# Shaping a nanobody against a Streptomyces anti-sigma factor antagonist

The target, an anti-sigma factor antagonist from Streptomyces: MSENRTTSGPRPAPSEGGGTTVVALDGEIDMLSVDALAQRLDALTAGPRPDLVLDLRPATFIDCSGLGVLCRARNRTLARRGRLRLVAESTSFARLLRLSGLGGVFEVHRKLP

The starting nanobody: QVQLVESGGGLVQAGDSLRLACAASGITGNNYVIGWFRQAPGKEREYIARISWSDGSTYYADSVKGRYTISRDNAKNTAYLQMNSLKPEDTANYYCAASPVFYDDDSEEDWDYWGQGTQVTVSS

Predicted starting complex, target first:
């Protein structure tokens, strides 16, 4: 029942049931694939305090519909007092976020946290 | 649209302290990083510190670790660099920079926005 609300102490040992969920998103993230992705992310952000890392490094393409799905996952996560992190190395993705008005909206890392 | 303005530079004596400020405007969202760089005459620009806006985590280069402290005031959208025990070797033009995309990144390559610089001169 009780959980650390924010900045907890040392990281616990790895556990399937108590840790951060990491999902790799590969291939094209566009209108053809976003419905399935949205359903998957909705399920992963349905519980309390979701802790989700989306690894975009294997993705080859993402468009406005893909960004919309990421924004939805972020909003659901924040509403549940969770944390959503993206992993991306590509300067083209950074540029896409900036040009889309999404600079500073996502917590973006270059490596798995 | 994004603007960074440094202030607080000046001439000080070795051993003194000085506090630089970086006022940011035009940045949206909570997930950005403010960093400090310096460039001494005849040298390449050196990445010295950064602070992540969302959680306040910090990084310091070995050259300034223990003497410099970076902090933030979210209400004023301002980052501060407190510089203590200044040495003549700290004489440089100091620049703040912002990365509105890459959080907690130690890379010097991905800074999108830069201020104009503020000069710090430390006399012996």
């Amino acid at each position: 029942m009780s959980e650390n609300r924010t900045t907890s102490g040392p990281r616990p040992a790895p556990s399937e049931g108590g840790g951060t969920t990491v999902v790799a998103l590969d291939g094209e993230i566009d209108m053809l694939s976003v419905d399935a992705l949205a359903q998957r992310l909705d399920a992963l952000t349905a519980g309390p305090r979701p802790d989700l890392v989306l690894d975009l490094r294997p993705a080859t393409f993402i468009d406005c519909s893909g960004l919309g799905v990421l924004c939805r996952a972020r909003n659901r996560t924040l509403a549940r007092r969770g944390r959503l992190r993206l992993v991306a190395e590509s300067t083209s993705f950074a540029r896409l976020l900036r040009l889309s008005g999404l600079g500073g909206v996502f917590e973006v890392h270059r490596k798995l946290p | 649209q994004v603007q960074l303005v440094e202030s607080g530079g000046g001439l000080v004596q070795a051993g003194d302290s000085l506090r630089l400020a970086c006022a940011a405007s035009g940045i949206t969202g909570n997930n950005y990083v403010i960093g400090w760089f310096r460039q001494a005459p005849g040298k390449e620009r050196e990445y010295i510190a950064r602070i992540s806006w969302s959680d306040g985590s910090t990084y310091y280069a070995d050259s300034v670790k223990g003497r410099y402290t970076i902090s933030r005031d979210n209400a004023k959208n301002t980052a501060y660099l407190q510089m203590n025990s200044l040495k003549p070797e700290d004489t440089a033009n100091y620049y703040c920079a912002a990365s509105p995309v890459f959080y907690d990144d130690d890379s010097e390559e991905d800074w999108d926005y830069w201020g104009q610089g503020t000069q710090v001169t430390v006399s012996s």

The site lay near the target's C-terminus, where a helix bearing Thr91, Ala94 and Arg98 led into a loop running from Gly101 to Lys111. Structures and binding effects alike were computed, not measured.

Numbering is sequential along each chain and follows no antibody scheme. Residues belong to the binder unless called the target's. Each variant was built on the running best, and its edits were carried forward only if it took that place.

## The CDR1 and CDR3 loops

Asn30→Tyr in CDR1 and Asp112→Gln in CDR3 weakened predicted binding. Neither this variant nor the starting design could be placed reliably on the target, so contacts offered no explanation.

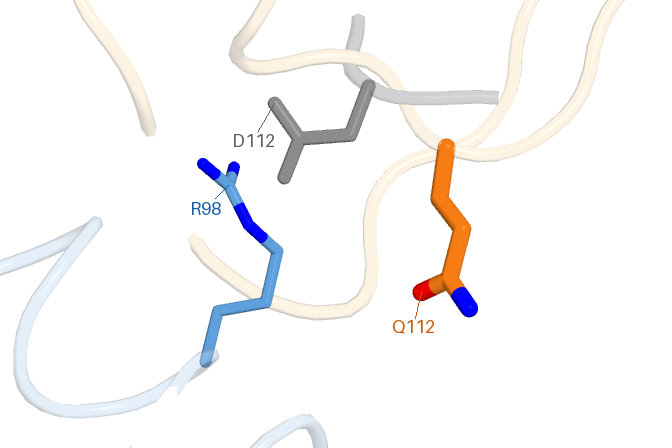
Asp112→Gln near target Arg98, with the old side chain gray, the new one orange and the target blue. In every panel, a dashed line is a polar contact in that particular model; the text counts only contacts that most of the models share.

The consequence of Asn31→Phe in CDR1 and Pro100→Leu in CDR3 was stronger predicted binding, and both were kept. A defined pose emerged: Phe31 lay against target Gly104, Phe106 and Glu107, Leu100 met target Gly103, and both made backbone hydrogen bonds with target Gly104. The ring may have supplied buried surface while removing proline freed the backbone, but the edits were not separated.

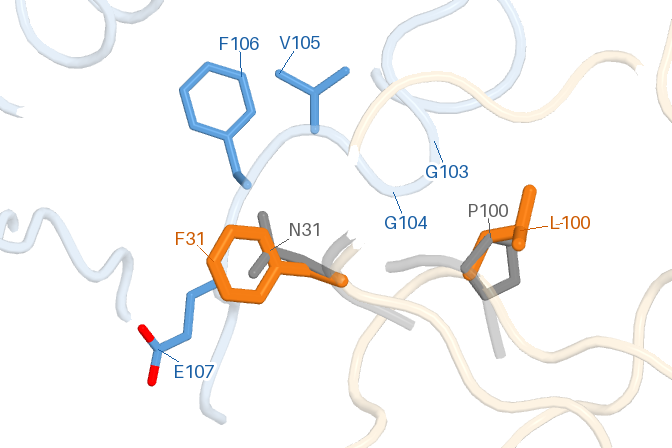
Asn31→Phe and Pro100→Leu beside target Gly103 through Glu107.

The model said that Val33→Asp in CDR1, with Leu100→Glu and Glu109→Tyr in CDR3, strengthened the interface, making this the running best. Glu100 still touched target Gly103 and exchanged the backbone bond for a salt bridge to target Arg98. Positions 33 and 109 had no lasting contact before or after. As the pose shifted, Phe31 reached target Val105 and Tyr113 hydrogen-bonded to target Arg98, while Val101 and Phe102 lost some packing.

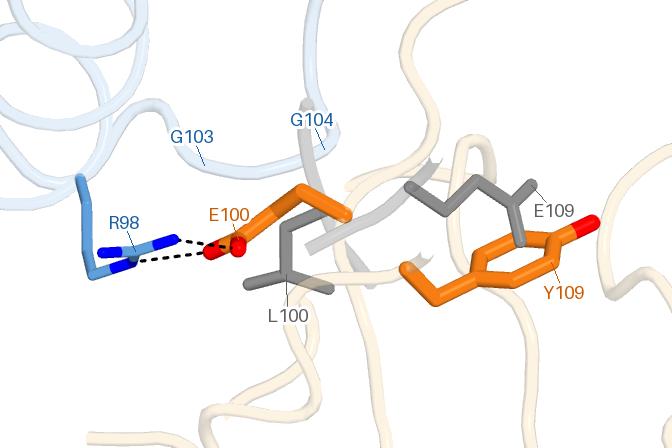
Leu100→Glu and Glu109→Tyr with target Arg98, Gly103 and Gly104.

As a result of Phe31→Asn and CDR3's Tyr103→Phe, predicted affinity fell sharply. No reliable pose remained. Previously, Phe31 had covered target Gly104 through Glu107, and Tyr103 had bonded to the backbone of target Val108 and Arg110, so the edits may have disturbed both stretches of the loop.

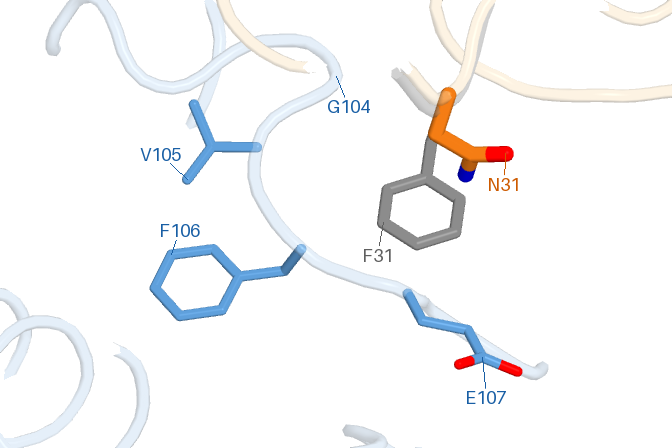
Phe31→Asn laid onto the earlier pose, beside target Gly104 through Glu107.

## The interface rim and CDR2

The computed verdict on Asp110→Phe in CDR3 was worse binding. Aspartate had grazed target Thr91, whereas phenylalanine lay against target Arg5, outside the main site. That contact apparently did not repay replacing a small, charged side chain with a bulky hydrophobic one.

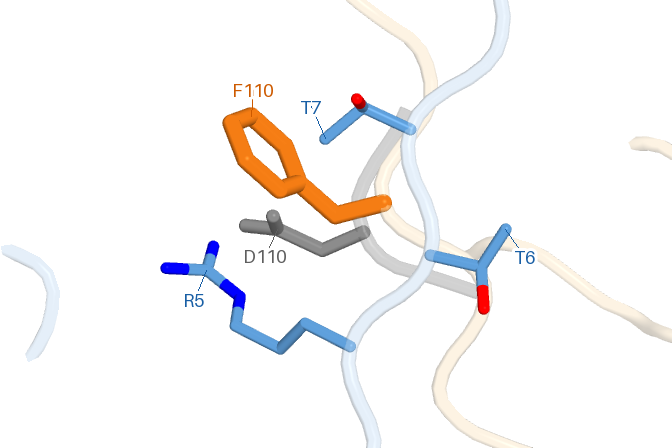
Asp110→Phe near target Arg5, Thr6 and Thr7, with the old binder laid onto the new pose.

In the calculations, Ser52→Arg in CDR2 appeared to boost binding, and it was retained. Neither side chain touched the target consistently. The pose shifted and Asp110 settled against target Thr91, suggesting an indirect effect.

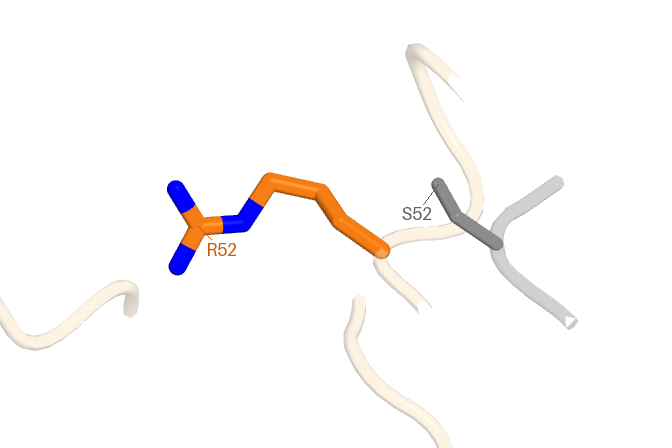
Ser52→Arg, with no target residue close enough to be drawn.

## CDR1 along the target's glycine pair

Asn30→Tyr with Phe31→Asn weakened predicted binding. Tyr30 lost the backbone bond to target Gly104, while Thr28 and Gly29 lost their backbone pairing with target Gly103. Asn31 kept much of the ring's packing and added hydrogen bonds to target Gly104 and Val105, which apparently did not compensate.

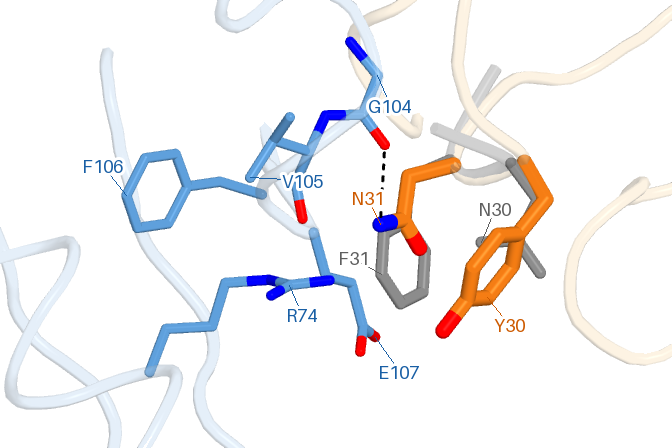
Asn30→Tyr and Phe31→Asn with target Arg74 and Gly104 through Glu107.

The predicted consequence of Asn30→Ser was roughly preserved binding, and the running best kept Asn30. Serine made the same bond to target Gly104, although Asp110 slipped off target Thr91. Because that bond joined backbones, another small polar side chain could plausibly support it.

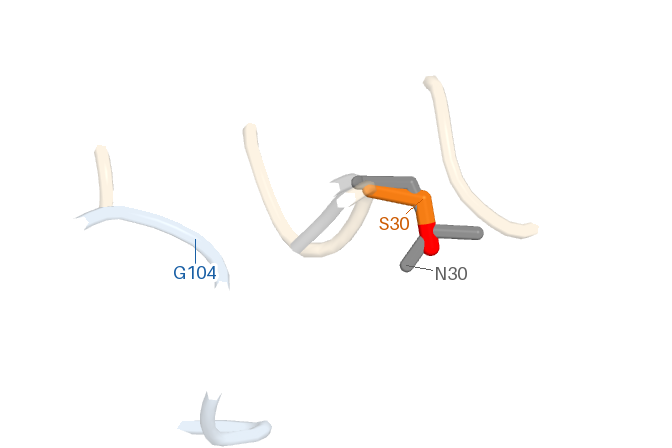
Asn30→Ser beside target Gly104.

The model said that Gly29→His, Phe31→Trp and CDR3's Asp104→Leu greatly weakened the interface. Gly29 had bonded to target Gly103, Phe31 had covered the adjoining loop, and Asp104 had only brushed target Lys111. The variant had no dependable pose, perhaps because larger CDR1 residues held the backbones apart.

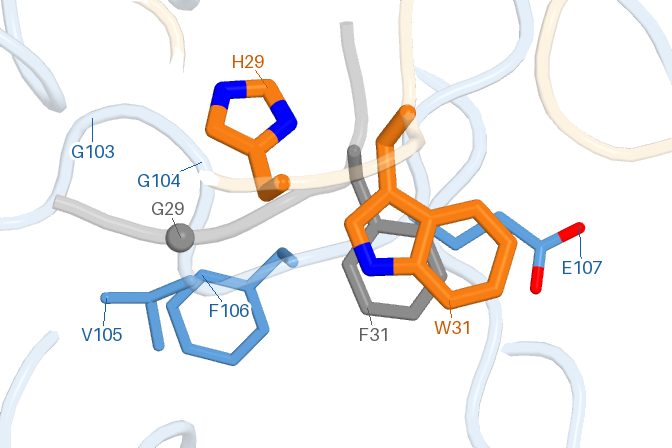
Gly29→His and Phe31→Trp beside target Gly103 through Glu107.

With Phe31→Asp and Asp110→Phe, expected affinity dropped steeply. Packing against the target's loop and Thr91 gave way to an uncertain pose. A carboxylate at 31 would be costly to bury and might repel target Glu107, though Phe110 had also been unfavorable alone.

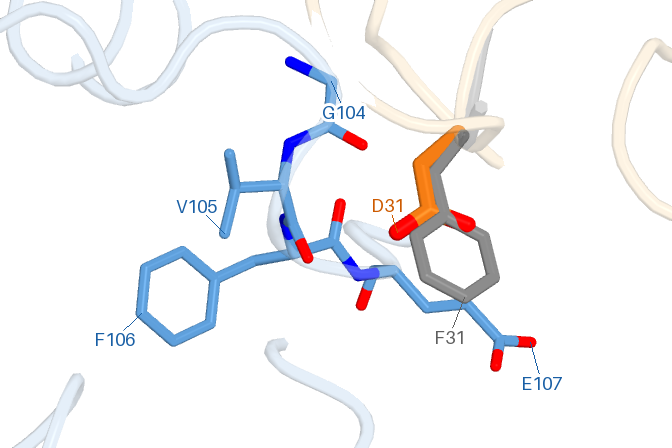
Phe31→Asp laid onto the earlier pose, beside target Gly104 through Glu107.

## Backbone pairing across the target loop

For Phe102→Lys, Asp104→Asn and Asp110→Ile, all in CDR3, the modelled verdict was much worse binding. Phe102 had rested against target Glu107 and His109 while pairing with the backbone of target Val108 and Arg110. The aspartates had sat by target Lys111 and Thr91. No trustworthy pose survived; losing the ring was a plausible cause, but was not tested alone.

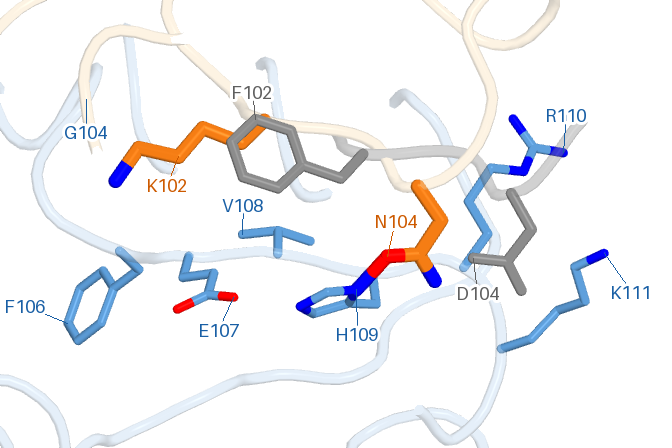
Phe102→Lys and Asp104→Asn with target Gly104 and Phe106 through Lys111.

In the predictions, Gly29→Asp with Asp110→Arg appeared to compromise binding severely. The original residues had met target Gly103 and Thr91, respectively, but the variant could not be placed with confidence. Glycine permits close approach and unusual backbone angles, either of which position 29 may have needed.

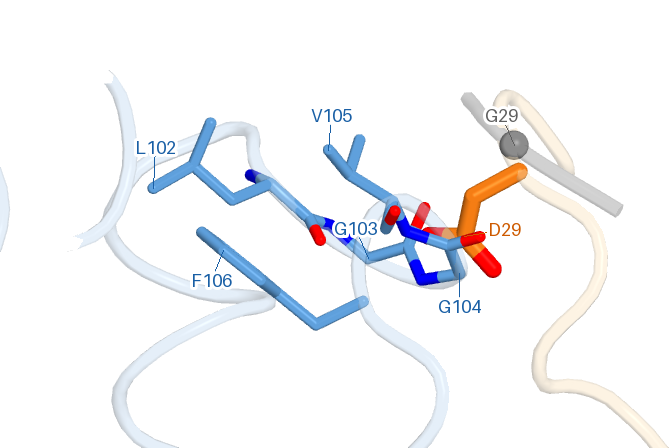
Gly29→Asp laid onto the earlier pose, beside target Leu102 through Phe106.

What Asn30→Pro, Glu100→Arg and Asp110→Val did to predicted binding was weaken it greatly. In a shifted pose, Pro30 only skimmed target Gly104, positions 100 and 110 left target Gly103 and Thr91, and Thr28 and Gly29 lost their backbone bonds to target Gly103. Proline, rigid and lacking an amide hydrogen, may have disrupted the pairing, while Arg100 may have been repelled by target Arg98.

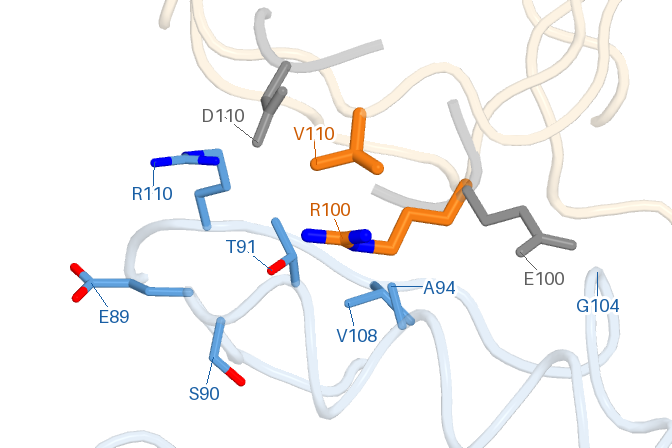
Glu100→Arg and Asp110→Val with target residues including Thr91, Ala94, Gly104 and Arg110.

The consequence of Phe31→Asn with Asp110→Phe was far weaker predicted binding. Asn31 again exchanged packing against target Val105 for extra hydrogen bonds, and Phe110 touched target Thr91 as aspartate had. These modest changes did not explain so large a loss.

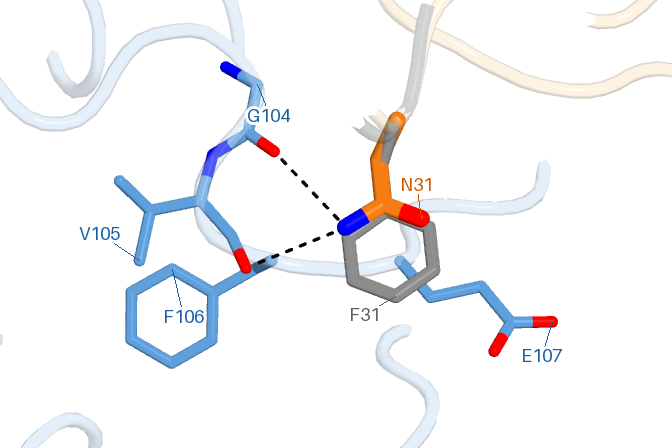
Phe31→Asn beside target Gly104 through Glu107.

According to the model, Gly29→Leu with Phe31→Tyr weakened the interface drastically. The original pair had spanned target Gly103 through Glu107, whereas the variant found no settled pose. Leucine's bulk or burial of tyrosine's hydroxyl could have been responsible.

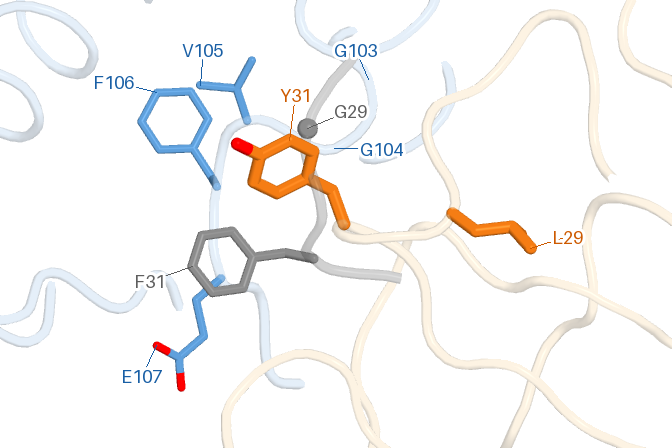
Gly29→Leu and Phe31→Tyr beside target Gly103 through Glu107.

As a result of Phe31→Val alone, computed affinity decreased greatly. Valine kept the backbone bond to target Gly104 but no longer reached target Val105. Thr28 also left that residue, and Val101 and Phe102 lost contacts with target Arg110, although Asp110 gained a salt bridge to it. Hydrophobicity alone thus seemed insufficient at 31, where the ring's size and shape probably mattered.

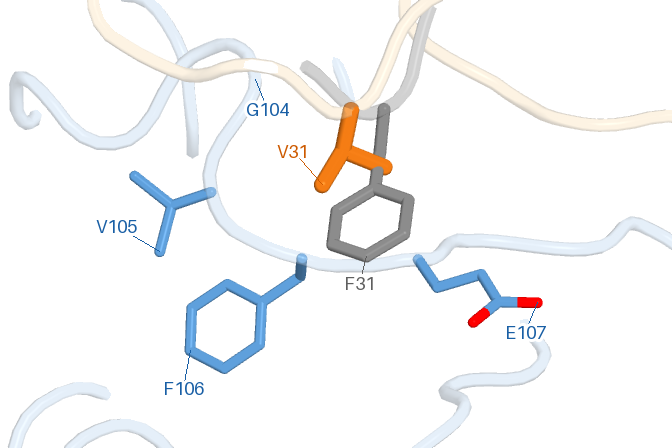
Phe31→Val beside target Gly104 through Glu107.

## CDR3 and the target's arginines

The predicted verdict on Glu100→Leu with Tyr103→Asn was improved binding, and both were carried forward. Glu100 had by then lost its salt bridge and touched only target Gly103; leucine lay against both that glycine and target Arg98. Position 103 met target Arg110 before and after. Asp110 gained a salt bridge to target Arg110, while Phe31 left target Val105 and Tyr113 lost its hydrogen bond to target Arg98. Leucine may have suited arginine's hydrocarbon stem in this pose, though neither edit was isolated.

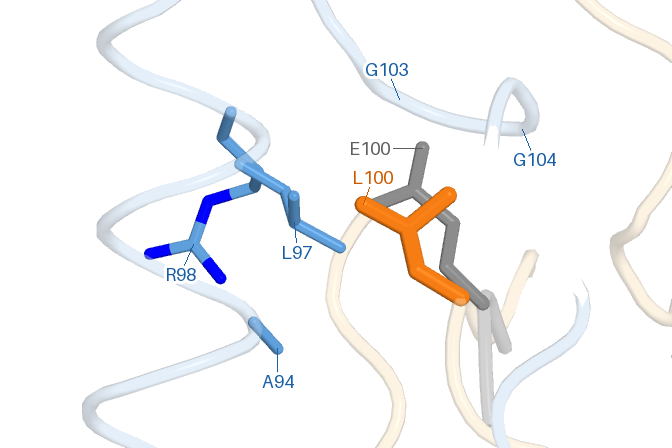
Glu100→Leu with target Ala94, Leu97, Arg98, Gly103 and Gly104.

In the calculations, Asp112→Ser with Tyr113→Gly appeared to boost binding, and both were kept. Ser112 stayed against target Arg98 without aspartate's salt bridge, and Gly113 gave up tyrosine's contact there. Asp110 also lost its salt bridge, but Tyr109 now hydrogen-bonded to the backbone of target Glu89 and leaned on target Arg110. Smaller side chains may have let CDR3 settle differently.

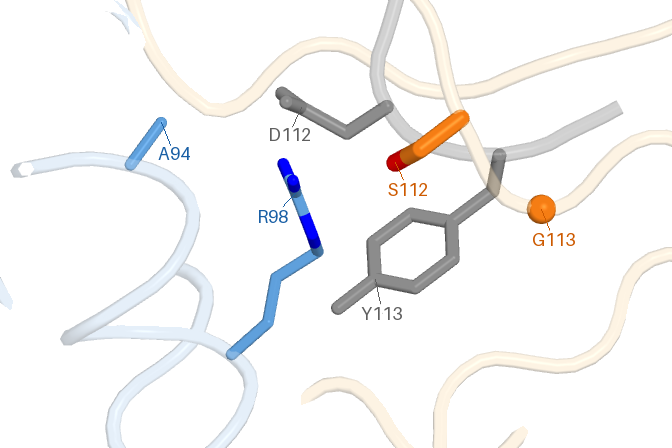
Asp112→Ser and Tyr113→Gly near target Ala94 and Arg98.

## The whole interface

That variant was the overall best, with a confidently modelled interface and far better predicted binding than the start. It carried Asn31→Phe, Val33→Asp, Ser52→Arg, Pro100→Leu, Tyr103→Asn, Glu109→Tyr, Asp112→Ser and Tyr113→Gly.

Its sequence: QVQLVESGGGLVQAGDSLRLACAASGITGNFYDIGWFRQAPGKEREYIARIRWSDGSTYYADSVKGRYTISRDNAKNTAYLQMNSLKPEDTANYYCAASLVFNDDDSEYDWSGWGQGTQVTVSS

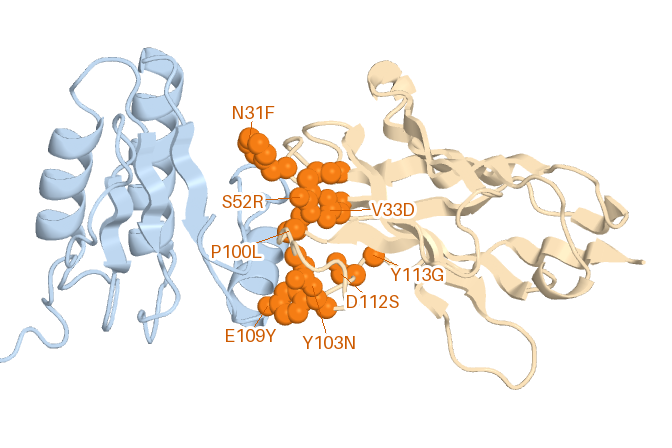
The final complex, with the target pale blue, the binder pale orange and side chains that differ from the start as orange spheres.

The predictions favored backbone pairing with the target loop, supported by closely fitting side chains. In CDR1, positions 28 to 31 followed target Gly103 and Gly104, and fared best with glycine at 29, a small polar residue at 30 and phenylalanine at 31. In CDR3, hydrophobic Val101 and aromatic Phe102 covered target Glu107 through Arg110, Leu100 met target Arg98, Tyr109 reached target Glu89 and Arg110, and Asp110 sat against target Thr91. Small residues at 112 and 113 were favored together, as was Arg52 away from the contacts.

The predictions argued against replacing Phe31 or putting phenylalanine at 110. Less directly, because the edits came in groups, they disfavored enlarging Gly29, tyrosine or proline at 30, positive charge at 100 or 102, and other replacements of Asp110. Salt bridges to the target's arginines appeared dispensable, since the best design did without them.